Mutating a minibinder against a phage terminase small subunit

The target is a P27 family phage terminase small subunit from Gammaproteobacteria.

Target sequence: MTESKVVPFKSARPPSELSSEARKLWSEILADYEIDDAGGLAMLRQLCETLDRLRECQKALKADGLTVKGYRGQPRPHPLLKTESECRRQMLACYRALNLDPLE

Starting binder: MEEFSESALQFAFEAEDEADDDYSAEALEAKNELLRSAARRLEEAIESSGSFSERLRRRLRLMVKFFLRLAGVDDE

Computed backbone of the complex, before any changes:
Amino acid sequence: MTESKVVPFKSARPPSELSSEARKLWSEILADYEIDDAGGLAMLRQLCETLDRLRECQKALKADGLTVKGYRGQPRPHPLLKTESECRRQMLACYRALNLDPLE
Amino acid sequence: MEEFSESALQFAFEAEDEADDDYSAEALEAKNELLRSAARRLEEAIESSGSFSERLRRRLRLMVKFFLRLAGVDDE
């Protein structure tokens, strides 16, 4: 029998694949917010995984610069700029969905 | 009290909207500056109020960290 159970707050561990920074974000949120339902924890996981994706984009942009060569050698925006924007949008959506606004 | 949180979220969403059609370096920097400004406003509110509860301070500091993370600010 499989039941959907509220995960005890102190036993909700971050997914093991998260970076140390993303695991810190996970822990920081759970230290101040009682997120114990499966939907909320799935959203928290998505927020943290998206942070890791954002950091990969930011690292690549720092290494490559914000422009790359186009098909005629002209400067073009780095393709990860769009991905970075999508990651930010996703993180903001997750933040709102988790009701992390302290002013309720 | 609500104007701190909602104003910061509004700035963050406005940064995302302004960059929607423009993925240039200039659009990225404008978006980053809006996020840094939201974080700065939150930091100023935390510093200027002696009456915030410890719980509210922690949650506002979490928002500051969140916006700085979005803006690509390194801890290094």

All structures and binding effects here are computed predictions, not experimental measurements.

Round 1 pairs Phe4Met with Tyr23Met in the binder's loops. Phe4 grazes the target's Leu103, and Tyr23 lies against its Leu81, Lys82 and Ser85. If both mutations are made, the binder is predicted to bind about equally well, so neither is kept. Met4 finds no steady partner, while Met23 retains Leu81, perhaps the contact that matters most here.

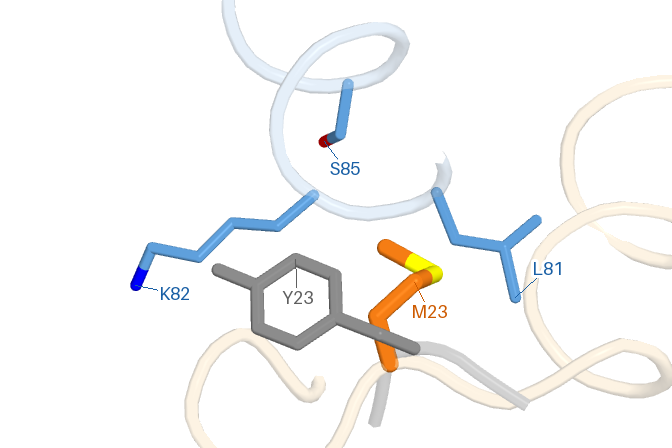
Tyr23Met near Leu81, Lys82 and Ser85, with the old side chain gray, the new one orange and target residues blue. Only one of the repeated predictions is pictured each time, with dashes for its possible hydrogen bonds; the text goes by what most predictions agree on, which may be fewer bonds.

Round 2 combines Tyr23Gln with Arg69His. Arg69, in the binder's third helix, forms salt bridges with the target's Glu21 and Glu28 and leans on its Leu25, Leu51 and Arg55. Predicted binding with this pair worsens, and it is dropped. Gln23 only brushes target Ser85, and His69 hydrogen-bonds to target Glu21 and Arg55 but forms no salt bridge. Lost hydrophobic contact or lost charge pairing could be responsible.

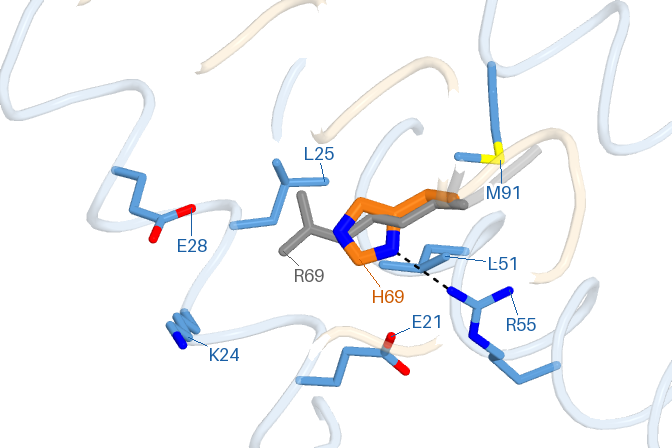
Arg69His among target Glu21, Leu25, Glu28, Leu51 and Arg55.

Round 3 tries Ala12Ile and Arg59Lys. Ala12 just reaches the target's Leu92; Arg59 touches its Asp32, Tyr33 and Pro102 and hydrogen-bonds to the Asp32 backbone. Introduced into the binder, the pair leaves predicted affinity about the same and is not adopted. Ile12 settles against Leu92, while Lys59 keeps arginine's neighbors without the hydrogen bond, so a gain and a loss may cancel.

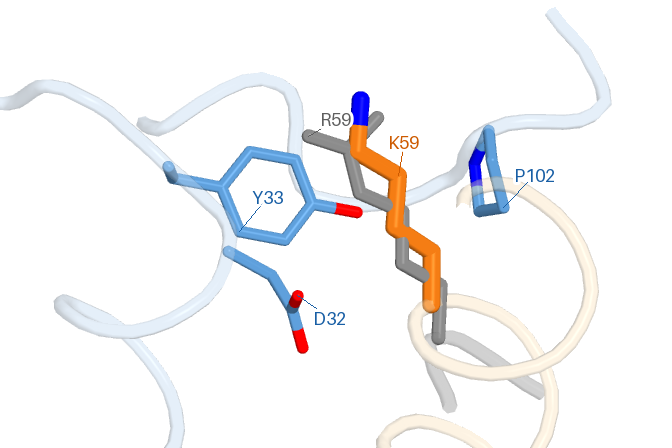
Arg59Lys beside target Asp32, Tyr33 and Pro102.

Round 4 makes Val73Leu, at a loop residue that skims the target's Arg55. This one is probably indistinguishable from the running best in modelled binding, so valine stays. Leu73 has no lasting target contact, which suggests its extra carbon goes unused.

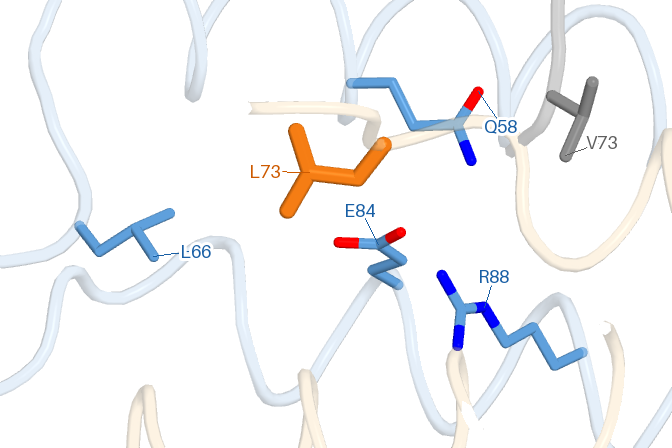
Val73Leu, with the old binder overlaid on the new pose, and target Gln58, Leu66, Glu84 and Arg88.

Round 5 tests Ala12Arg, at the first-helix alanine bordering target Leu92. The mutation has a neutral influence on predicted binding and is set aside. Arg12 engages nothing steadily, and the binder's Phe13 leaves Leu92. With alanine, isoleucine and arginine all tolerated, the position seems undemanding.

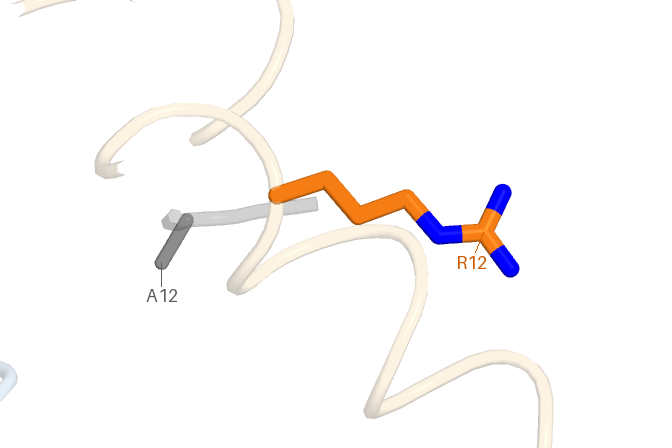
Ala12Arg, with the old binder overlaid on the new pose and no target residue close enough to draw.

Round 6 is Glu16Ala, trimming a first-helix side chain that rests on target Leu92. If it is made, the binder is expected to bind about as well, and Glu16 stays. Ala16 hardly reaches Leu92, but a new salt bridge from binder Asp17 to target Arg96 may compensate.

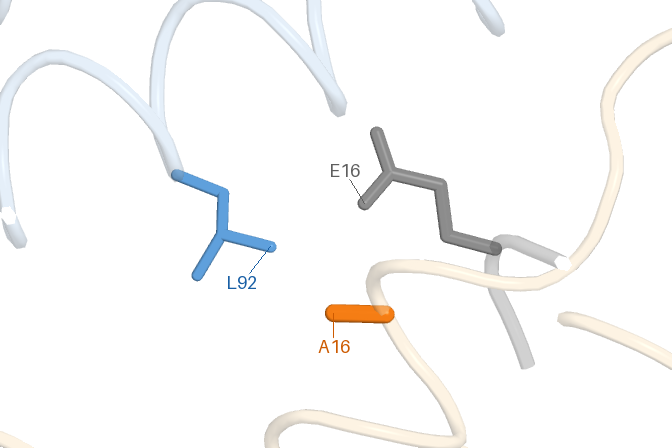
Glu16Ala near target Leu92, with the old binder overlaid on the new pose.

Round 7 revisits Arg69His, now with Gly72Glu. Arg69 bridges to the target's Glu21 and Glu28, while Gly72 lightly contacts its Arg55 and Gln58. Computed binding with this pair holds, and the running best is unchanged. His69 hydrogen-bonds to Glu21 and touches target Leu25 and Leu51; Glu72 only skims Gln58. Histidine can be accommodated, then, which makes Tyr23Gln the likelier cause of round 2's loss, unless Glu72 is masking a cost.

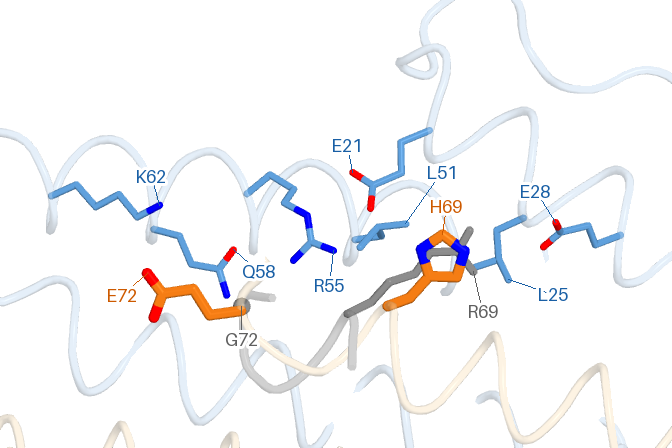
Arg69His and Gly72Glu with target Glu21, Leu25, Glu28, Leu51, Arg55 and Gln58.

Round 8 makes Ser5Met, where the binder's opening loop meets target Leu103. Introduced alone, it gives a predicted affinity that is essentially conserved, and it is not kept. Met5 touches the same leucine, so the longer, greasier side chain apparently adds little.

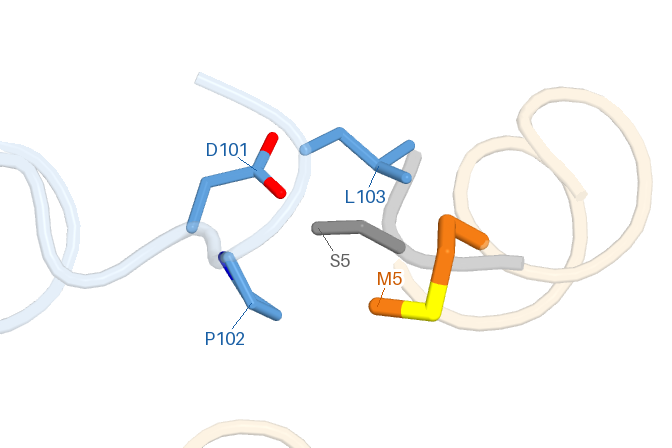
Ser5Met beside target Asp101, Pro102 and Leu103.

Round 9 joins Glu2Ser, in the opening loop, to Leu35Ile, in the second helix. The old residues graze target Leu103 and Arg88, respectively. The pair is probably on a par with the running best in predicted binding and is left behind. Both new contacts are just as faint, as befits peripheral positions.

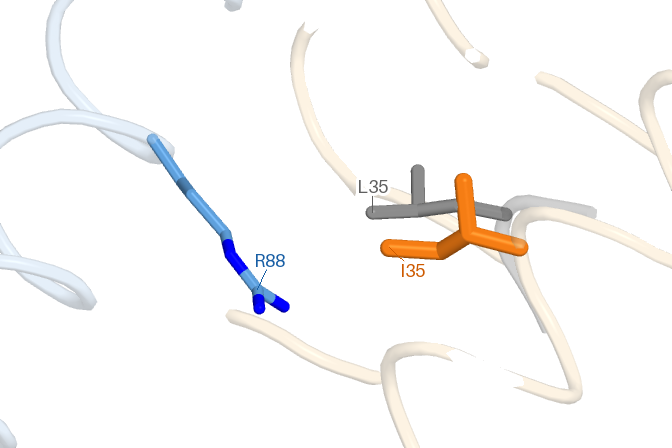
Leu35Ile near target Arg88.

Round 10 tries Leu9Ile, at a first-helix residue lying against target Tyr95. This mutation favors predicted binding and gives a new running best. Ile9 itself only brushes target Leu103, while salt bridges appear from binder Asp17 to target Arg96 and from binder Arg59 to target Asp32. Its own contacts do not explain the gain; branching nearer the backbone may reseat the helix.

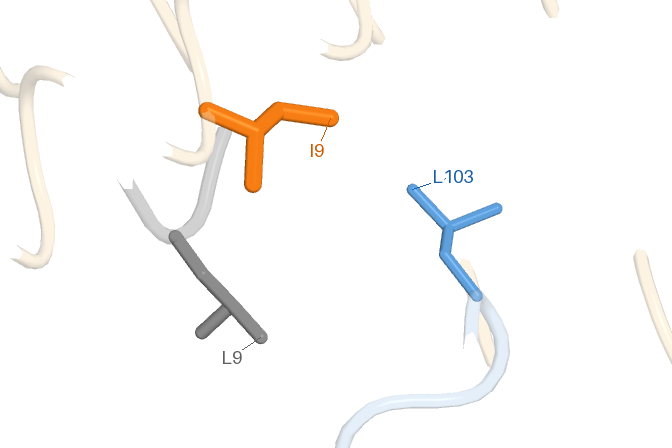
Leu9Ile near target Leu103, with the old binder overlaid on the new pose.

Round 11 makes Phe66Leu in the third helix, where the ring nestles against the target's Met91, Leu92 and Tyr95. With this mutation the binder is predicted to bind worse, so phenylalanine stays. Leu66 of the binder reaches only Tyr95. Leucine is hydrophobic too, but probably too small to cover this patch.

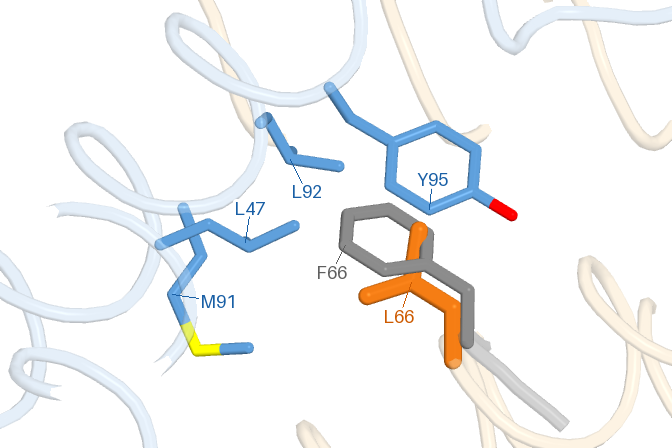
Phe66Leu with target Leu47, Met91, Leu92 and Tyr95.

Round 12 brings Ala25Pro and Lys31Met into the second helix. Ala25 touches the target's Leu66, and Lys31 skirts its Ser85 and Arg88. Predicted binding with the pair improves, and both are carried forward. Pro25 adds target Leu81, Met31 lies along Arg88, and binder Glu16 gains a hydrogen bond to Ser85. Proline suits the start of a helix, and methionine removes a positive charge near an arginine, so either could contribute.

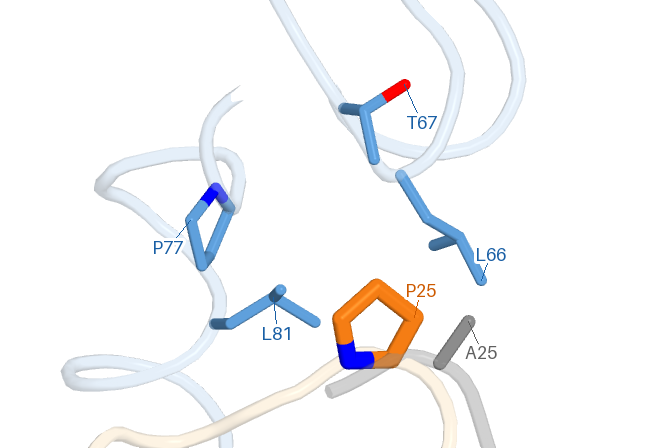
Ala25Pro against target Leu66, Thr67, Pro77 and Leu81.

Round 13 tests Glu16Trp with Leu70Phe. Glu16 now hydrogen-bonds to the target's Ser85 and Arg89 and forms a salt bridge with its Arg88; Leu70 sits against target Arg88, Met91 and Leu92. Together the mutations compromise predicted affinity and are discarded. Trp16 stays in contact but loses those polar bonds, Phe70 gives up Met91, and binder Tyr23 leaves target Leu81 and Lys82. The rings may crowd this face, though their effects cannot be separated.

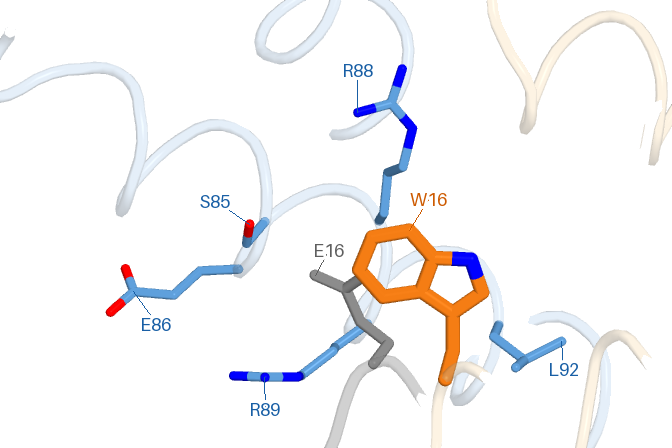
Glu16Trp beside target Ser85, Arg88, Arg89 and Leu92.

Round 14 pairs Phe4Tyr with Leu28Ile. Phe4 grazes the target's Leu103, while Leu28, in the second helix, meets its Leu66, Leu81 and Glu84. The prediction is that this variant is probably looser than the running best, and it goes no further. Tyr4 has no steady contact, and Ile28 retains only Leu81. Since position 4 tolerated losing its contact earlier, isoleucine's different shape is the likelier cause.

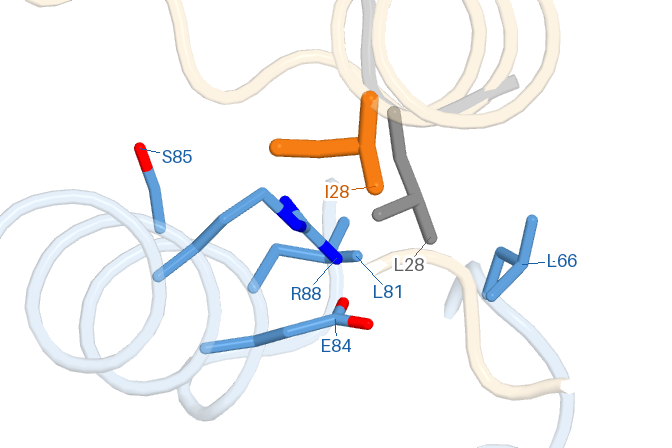
Leu28Ile among target Leu66, Leu81, Glu84 and Arg88.

Round 15 combines Glu18Tyr with Pro25Ile. Glu18, in the first helix, has no stable target contact, while Pro25 touches target Leu66 and Leu81. The pair disfavors predicted binding and is dropped. Tyr18 also finds no partner, Ile25 keeps only Leu66, and binder Glu16 loses its bonds to target Ser85 and Arg88. That suggests proline helps position the binder, although a cost from Tyr18 remains possible.

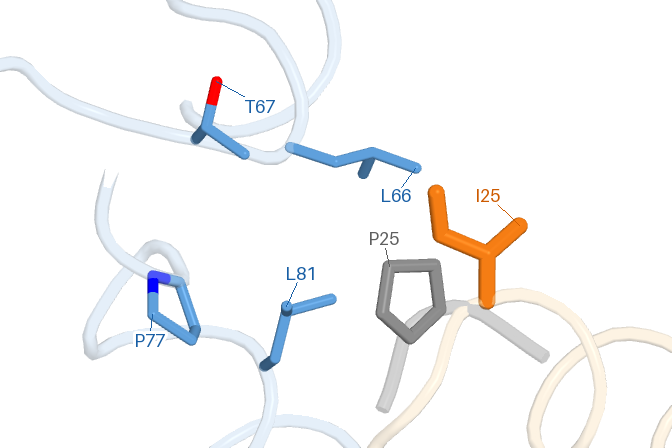
Pro25Ile with target Leu66, Thr67, Pro77 and Leu81.

Round 16 tries Phe4Leu and Gln10Ser. Phe4 is at the fringe of target Leu103, and Gln10, in the first helix, hydrogen-bonds to target Arg96. If both are made, the binder should bind equally well in the model, and neither is retained. Leu4 sits more fully on Leu103, while the shorter Ser10 hardly reaches Arg96. The effects may be small or may offset each other.

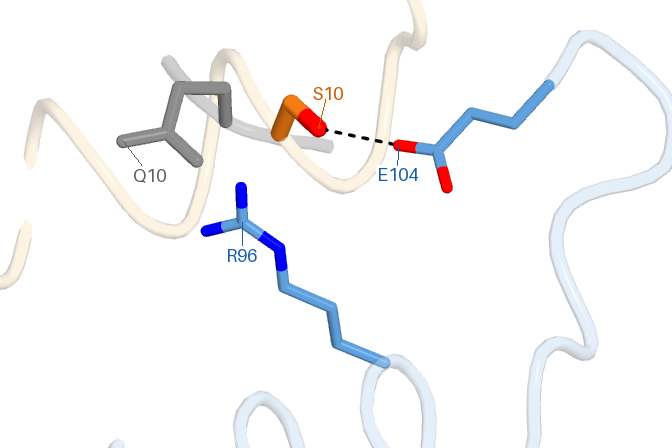
Gln10Ser near target Arg96 and Glu104.

Round 17 makes Leu62Arg and Asp74Pro. Leu62, in the third helix, rests on target Ile29, and the loop residue Asp74 has no steady partner. Predicted binding with these mutations improves, and both are kept. Arg62 forms a salt bridge with target Asp32, Pro74 skims target Arg55, and binder Arg59 gains a hydrogen bond to target Tyr33, though binder Lys65 loses its bridge to target Glu28. The new charge pairing is a plausible reason, but proline may also help by stiffening the loop.

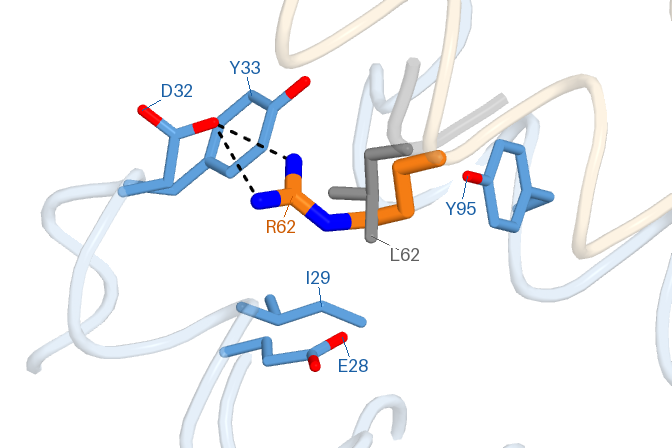
Leu62Arg with target Glu28, Ile29, Asp32, Tyr33 and Tyr95.

The best design overall carries Leu9Ile, Ala25Pro, Lys31Met, Leu62Arg and Asp74Pro. It is predicted to bind far better than the starting binder, with a confidently modelled interface.

Final binder: MEEFSESAIQFAFEAEDEADDDYSPEALEAMNELLRSAARRLEEAIESSGSFSERLRRRLRRMVKFFLRLAGVPDE

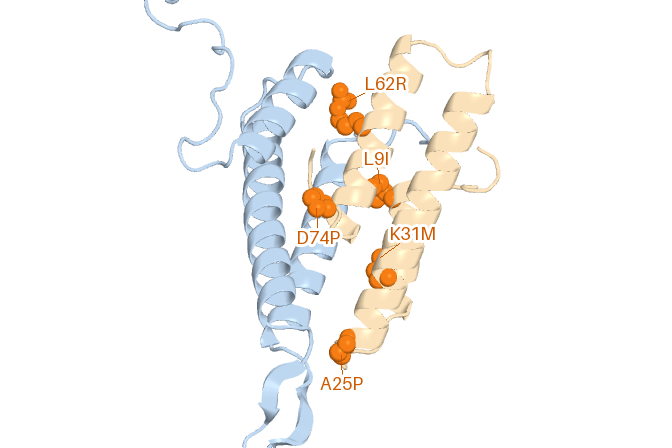
The final complex, target pale blue and binder pale orange, with side chains that differ from the start as orange spheres.

Against this target, the predictions favor well-fitted hydrophobic side chains on the patch formed by its Met91, Leu92 and Tyr95. The binder covers it with Phe66, supported by Phe13, Met63, Leu70 and Ile9, which in the final model reaches Leu92, Tyr95 and target Asp101. Around the target's Leu66 and Leu81, they favor Pro25, Leu28 and a side chain with hydrophobic surface at position 23, although these preferences come from paired mutations.

The favored design also matches the surrounding charges. Binder Arg58, Arg59 and Arg62 converge on target Asp32, and binder Arg69 pairs with target Glu21, though histidine can be tolerated at 69. Facing the target's Arg88 and Arg89 are the binder's acidic Glu16 and Asp17 and neutral Met31.

The predictions argue most directly against shrinking Phe66 to leucine. They also discourage aromatic rings at binder positions 16 and 70 together and, less certainly, glutamine at 23 or isoleucine at 25 or 28. The substitutions tried at binder positions 2, 5, 12, 35 and 73 offer little predicted gain.